Biochemist: This site asks a binder to satisfy the backbone of an exposed strand while covering hydrophobic side chains set among charged ones. The target is the protein with UniProt accession A8XHQ1.

Target sequence: MVQIWQMEPYPCGDPRLPHHLFPPKKITPDELSKRTGTLYWKLDTLDQVALAKRLTTLKLEHNFKKEDIFTLDAETTANFDDKIEELFEESSVPFEQARMIIEGSAYYDVEDKNGQWVRIFCEYGDLILIPSNTCFRFTTTPKNFVKMRRFYKEEEGN

Starting binder: SKTYRIEIRIEFDSPIEALEKAELFLIKLAEIAREHGLTIRVEIRETEDGKIEIRFEIEGVSEEVAREIAELIREYFPDAEVEIRKE

Backbone model:
Amino acid sequence: MVQIWQMEPYPCGDPRLPHHLFPPKKITPDELSKRTGTLYWKLDTLDQVALAKRLTTLKLEHNFKKEDIFTLDAETTANFDDKIEELFEESSVPFEQARMIIEGSAYYDVEDKNGQWVRIFCEYGDLILIPSNTCFRFTTTPKNFVKMRRFYKEEEGN
Amino acid sequence: SKTYRIEIRIEFDSPIEALEKAELFLIKLAEIAREHGLTIRVEIRETEDGKIEIRFEIEGVSEEVAREIAELIREYFPDAEVEIRKE
């Protein structure tokens, strides 16, 4: 089961630490969707034919026309500390996006309707879809390594 | 060390089966990229005559990995336009 939790309101120190409440308050995928509109799936990456069909359907349903493979790795990424700091700044875009973790791990934080933040611990095979106009931010875990497929719409590319 | 850039362009008349095949190719390509630190970008667009064009750009490829990718392209898309440049 994917780990999702309510964040403390003012996380101090390293953003890559868990920053949950005391005691921790876990969130289900259904609660994540209800509070933030963010969707979650665990994909079967060992059945590549099924994965290909699932991802094709996802791309068609959401009109995703662009993608990349993104790697963030403290051992190989130039200016890693600057990049991790930049990626943790709050962002909001007028289009939906999806992320699938193919190696390593990361945190995606999403803000709900009440201004509270929820943290999603994303690992291998996890896929999330962040709706348009949702505030989010990104960091790694303390392992400082993630590789993911990022999915975008073409209509934004002018 | 030598690195290469590969650009692949594929057109097909669509059915959903062709898109699923392209996605399976991309899954296998991502496995290669996982092992070798490759940068991959993909764009999908509809051409003026109603066909689907998929463009893959792959950077940072060693000669050995370029041969592995070329074999995968030949298996999946024997008619693809492939351009390989030394970086």

How does the binder meet that demand?

Structural biologist: Its second strand pairs with target Lys65, Glu67 and Ile69, while its first helix lies along the target helix spanning Gln48 to Leu60. All structures and effects here are computed, without experimental confirmation. Each variant mutates the template, meaning the best binder so far.

Biochemist: Take I16L/A33M. Binder Ile16 grazes target Thr56 and Leu60, and binder Ala33 makes a backbone hydrogen bond to target Lys147. Keep or toss?

Structural biologist: Toss; predicted binding worsens sharply. The binder has no reliable placement. Methionine may be too bulky for that helix position, but this pair cannot separate the mutations.

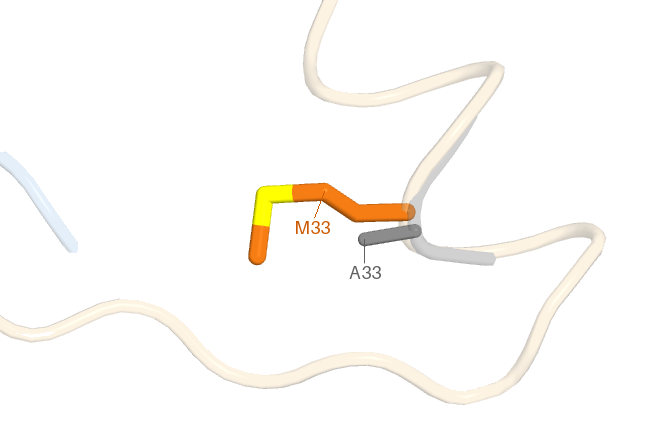
A33M, with the old binder overlaid on the new pose and no target residue in range (close-ups show old side chains gray, new ones orange and target residues blue). Each close-up shows one of several predicted models, with close polar atoms joined by dashes; a bond that most other predictions lack is treated as absent in the text.

Biochemist: In L24M/R41Q, binder Leu24 starts out against target Gln48 and Ala52, while binder Arg41 brushes target Glu67 and Asp68. How does predicted affinity change?

Structural biologist: It falls steeply, and no dependable pose emerges. Flexible methionine may fit less snugly, or losing arginine may remove attraction to the acidic target strand.

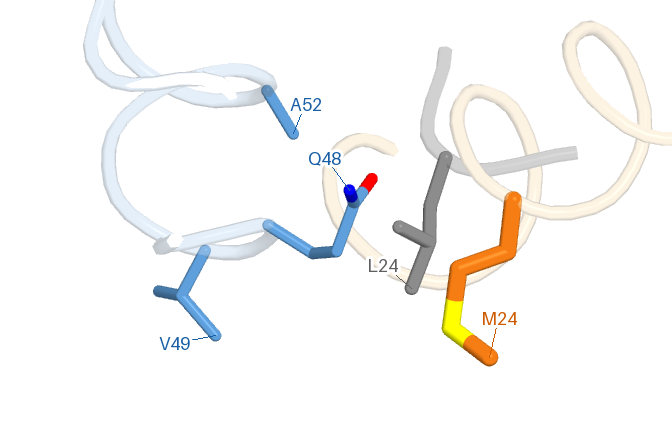
L24M beside target Gln48, Val49 and Ala52.

Biochemist: I16L/E46V revisits position 16 and replaces binder Glu46, which has no stable target contact. Does it bind more or less avidly?

Structural biologist: Apparently neither; predicted binding looks unchanged, so the template stays. Binder Leu16 skims target Thr56 and Leu60 just as isoleucine does, consistent with a conservative swap at the rim.

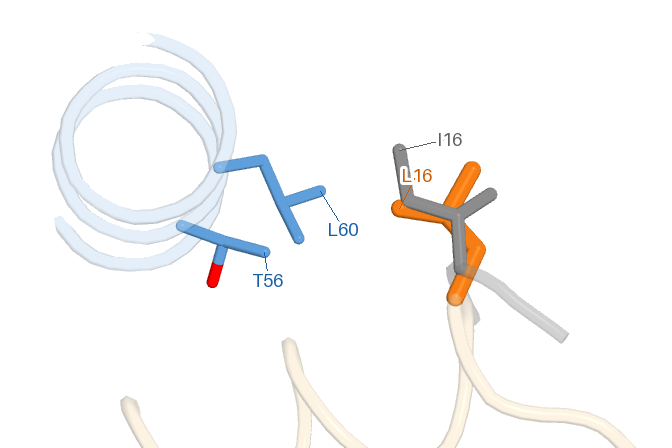
I16L beside target Thr56 and Leu60.

Biochemist: How should I16L/T39K rank against the template? Binder Thr39, on the pairing strand, has no lasting target contact.

Structural biologist: Far below it in predicted binding, with no trustworthy pose. Since Leu16 is tolerated in the previous variant, suspicion falls on lysine, which generally favors strands less than threonine does.

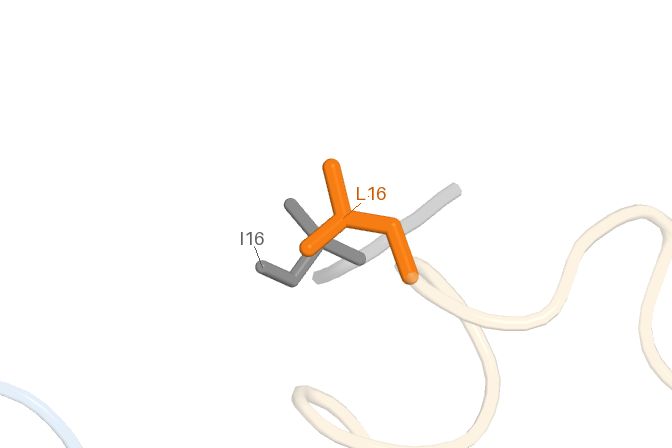
I16L, with the old binder overlaid on the new pose and no target residue in range.

Biochemist: S14D/I16L pairs that leucine with a change at Ser14, a binder loop residue off the interface. Keep or toss?

Structural biologist: Keep; predicted binding improves, and this becomes the template. Asp14 stays off the target and Leu16 still only grazes it. Binder Leu19 gains target Thr56, while binder Glu20 and Leu24 lose target Lys53 and Gln48, respectively. These shifts offer no clear explanation.

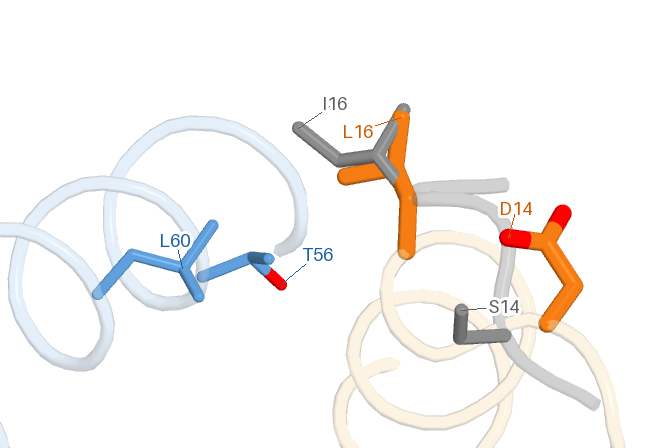
S14D/I16L with target Thr56 and Leu60.

Biochemist: Describe the affinity change for E7V/D14S. Neither Glu7, on the binder's first strand, nor Asp14 engages the target.

Structural biologist: Predicted affinity holds steady, and the template stands. The replacements make no contact either. Binder Glu43 loses its salt bridge to target Lys66, suggesting that bridge is dispensable.

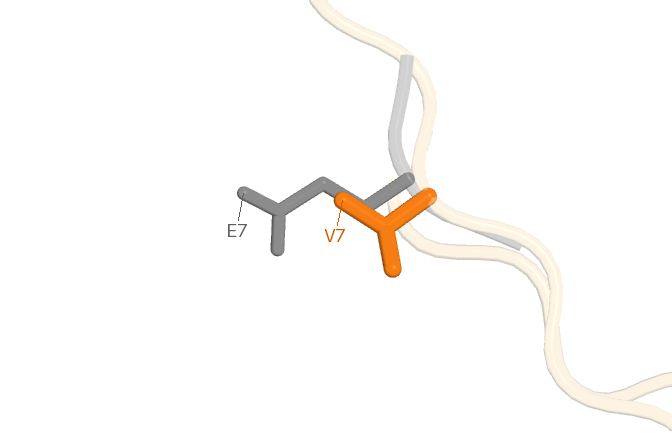
E7V, with no target residue near enough to draw.

Biochemist: After D14S/A22V, is binding more or less avid? Ala22 sits in the binder's first helix without contacting the target.

Structural biologist: Neither, by prediction, so the template is retained. Both new residues stay clear of the target, and the helix seems to accommodate valine's modest extra bulk.

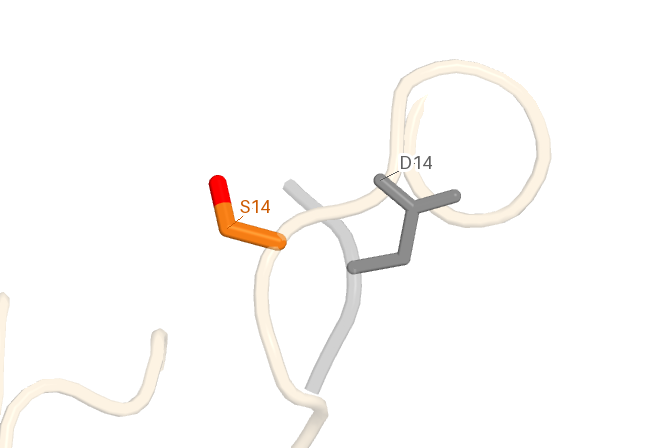
D14S, with no target residue within drawing range.

Biochemist: Where does D14S/L72F rank? Leu72, in the binder's second helix, also lacks a target partner.

Structural biologist: Far below the template in predicted binding. Neither new residue reaches the target. The bridge to target Lys66 goes, but the last two variants tolerate both that loss and D14S. Phenylalanine may instead disturb the binder's own packing.

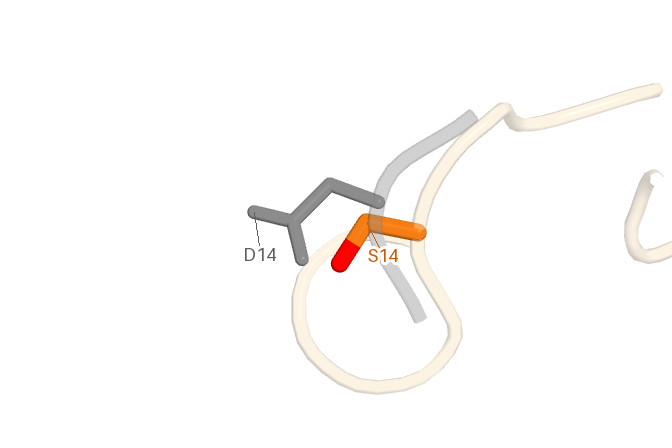
The D14S site, with no target residue nearby.

Biochemist: E11T/D14S combines the serine with a change at Glu11, a noncontacting residue on the binder's first strand. Keep or toss?

Structural biologist: Keep; predicted binding improves slightly. The template now differs from the start by E11T/I16L. Neither Thr11 nor Ser14 touches the target. Among other shifts, binder Leu26 settles against target Arg149, but the cause of this small gain is unclear.

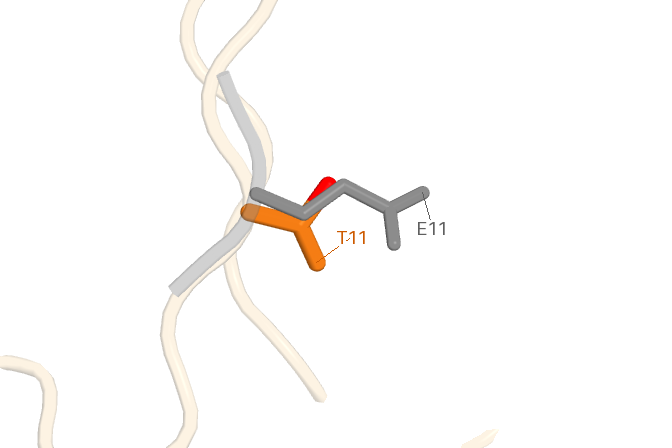
E11T, with no target residue close enough to show.

Biochemist: What does T11E/A30V/I32L/E35K/I40F do to affinity? Binder Ala30 just reaches target Ile69 and Ile102. Binder Ile40 rests on target Ile69 and pairs with its backbone. The other three make no consistent contact.

Structural biologist: Predicted affinity rises, and all five mutations enter the template. Binder Val30 presses against target Ile102 and Arg149. Binder Phe40 keeps the old contacts and extends over target Glu67, while binder Thr39 gains a hydrogen bond to the backbone of target Ile69. Binder positions 11, 32 and 35 remain unengaged. Larger hydrophobic groups at 30 and 40 probably fill the interface better, though no mutation is isolated.

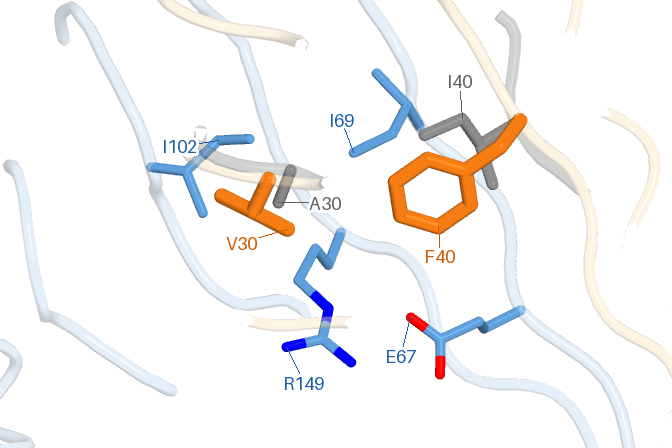
A30V/I40F with target Glu67, Ile69, Ile102 and Arg149.

Biochemist: F56W replaces a phenylalanine on the binder's third strand that has no target partner. More avid or less?

Structural biologist: Modelled binding looks unchanged, so the template keeps phenylalanine. Tryptophan also stays off the target. Binder Phe40 loses its packing against target Glu67, so that contact alone seems not to be decisive.

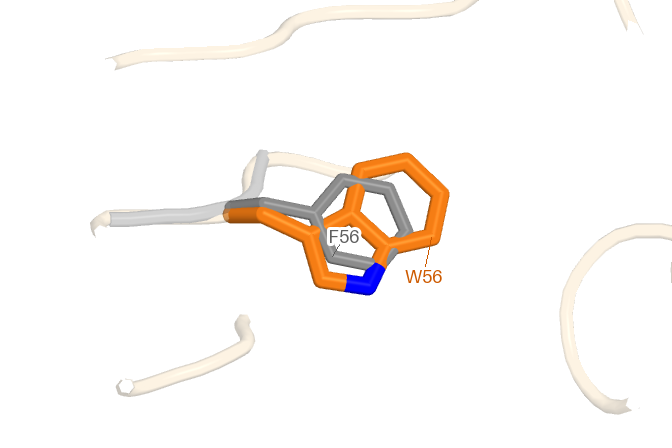
F56W, with no target residue in range.

Biochemist: How does L26M/I52V/E83T rank? Binder Leu26 lightly touches target Lys59, Glu67 and Arg149; binder Ile52 and Glu83 lie on strands outside the interface.

Structural biologist: Level with the template in predicted binding, so it is not adopted. Methionine makes the same glancing contacts, and the other replacements make none. Binder Arg34 gains a hydrogen bond to target Tyr124 without evident benefit. Position 26 seems to accept either hydrophobic chain.

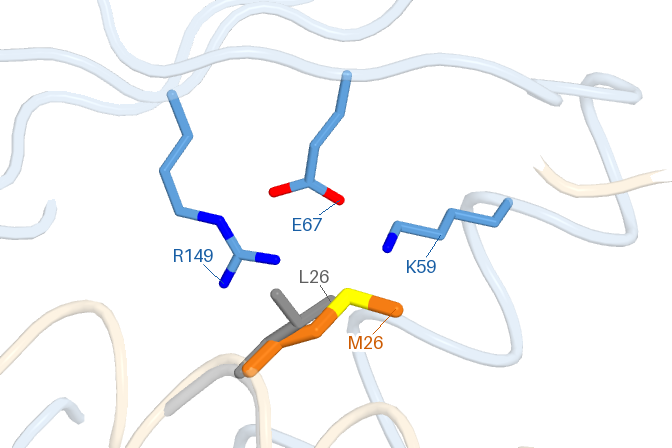
L26M beside target Lys59, Glu67 and Arg149.

Biochemist: Consider L38I/F40I. Leu38, in a binder loop, brushes target Ile69, and binder Phe40 covers target Glu67 and Ile69. Keep or toss?

Structural biologist: Toss; predicted binding worsens. Binder Ile38 loses touch with the target, and binder Ile40 holds only target Ile69. Binder Val30 trades target Ile102 and Arg149 for Ile69. The aromatic ring may help organize this patch, although branching near the backbone at position 38 could also hurt.

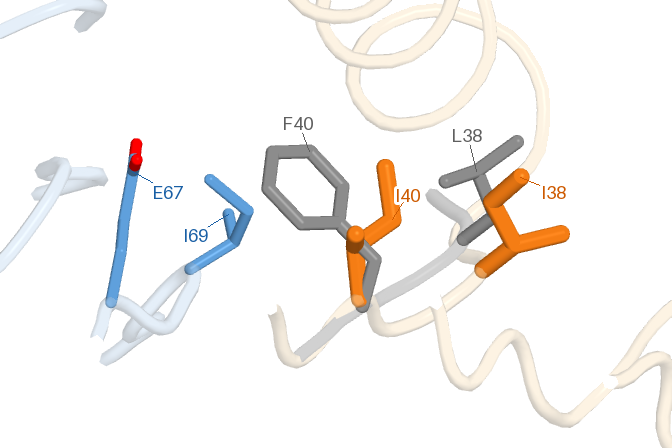
L38I/F40I with target Glu67 and Ile69.

Biochemist: Describe the effect of V30W/E31I. Binder Val30 sits against target Ile102 and Arg149, and binder Glu31 hydrogen-bonds to target Gln48.

Structural biologist: Predicted affinity falls, leaving the template in place. Binder Trp30 reaches target Met100, Ile102 and Tyr124, but binder Ile31 merely grazes target Gln48. Binder Arg34 and Thr39 also lose hydrogen bonds to the target backbone. Tryptophan may overfill the space, and isoleucine's side chain cannot hydrogen-bond; either could account for the drop.

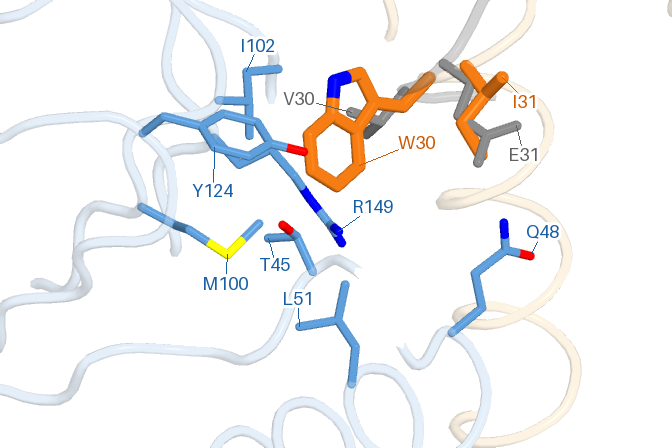
V30W/E31I among target residues including Gln48, Met100, Ile102, Tyr124 and Arg149.

Biochemist: F40I/F56I/Y76L replaces the ring over target Glu67 and Ile69, plus binder Phe56 and Tyr76, both outside the interface. Does it bind more or less avidly?

Structural biologist: Less avidly, the prediction suggests, so the template holds. Binder Ile40 again retains only target Ile69, the other replacements touch no target residue, and binder Arg34 and Thr39 lose those same hydrogen bonds. Both variants containing F40I fare worse, which supports phenylalanine there, though shrinking the other aromatics might loosen the binder's fold.

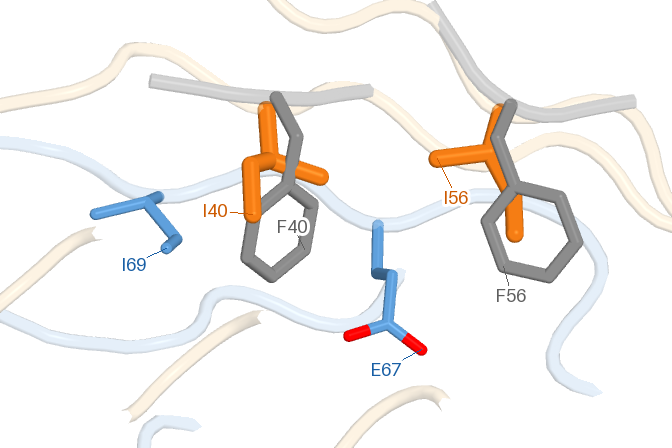
F40I/F56I with target Glu67 and Ile69.

Biochemist: Which design is best overall?

Structural biologist: The one carrying I16L/A30V/I32L/E35K/I40F relative to the start. Its predicted binding is far better than the starting binder's, and its interface is confidently modelled.

Final binder: SKTYRIEIRIEFDSPLEALEKAELFLIKLVELARKHGLTFRVEIRETEDGKIEIRFEIEGVSEEVAREIAELIREYFPDAEVEIRKE

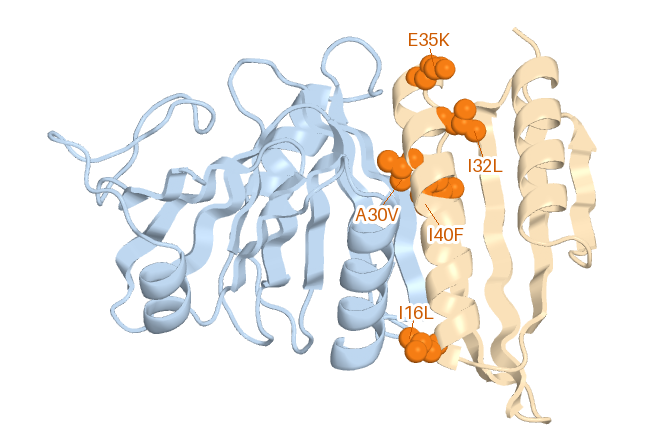
The final complex, with the target pale blue, the binder pale orange and side chains that differ from the start as orange spheres.

Biochemist: So what does this target want from a binder?

Structural biologist: The predictions favor a strand and a helix working together. On the strand, binder Phe40, Val42 and Ile44 pair with the backbones of target Ile69, Glu67 and Lys65 and add hydrophobic packing. An aromatic ring at 40 with a medium-sized valine at 30 is the favored combination, though their separate contributions are unresolved.

On the helix, hydrophobic binder Leu19, Leu24 and Ile27 cover target Leu60, Val49, Ala52 and Leu51. Binder Glu23 supplies an acid for target Lys59 and Arg149, binder Lys28 and Glu31 hydrogen-bond to target Gln48, and binder Arg34 bonds to the backbone of target Ile102. Most of these are never varied, so their case rests on modelled contacts.

The predictions disfavor variants that shrink binder position 40, combine great bulk at 30 with lost polarity at 31, or carry A33M, T39K or L24M/R41Q. Added bulk outside the interface, as in L72F, also deserves caution, probably because the binder's fold must hold its helix and strand in place.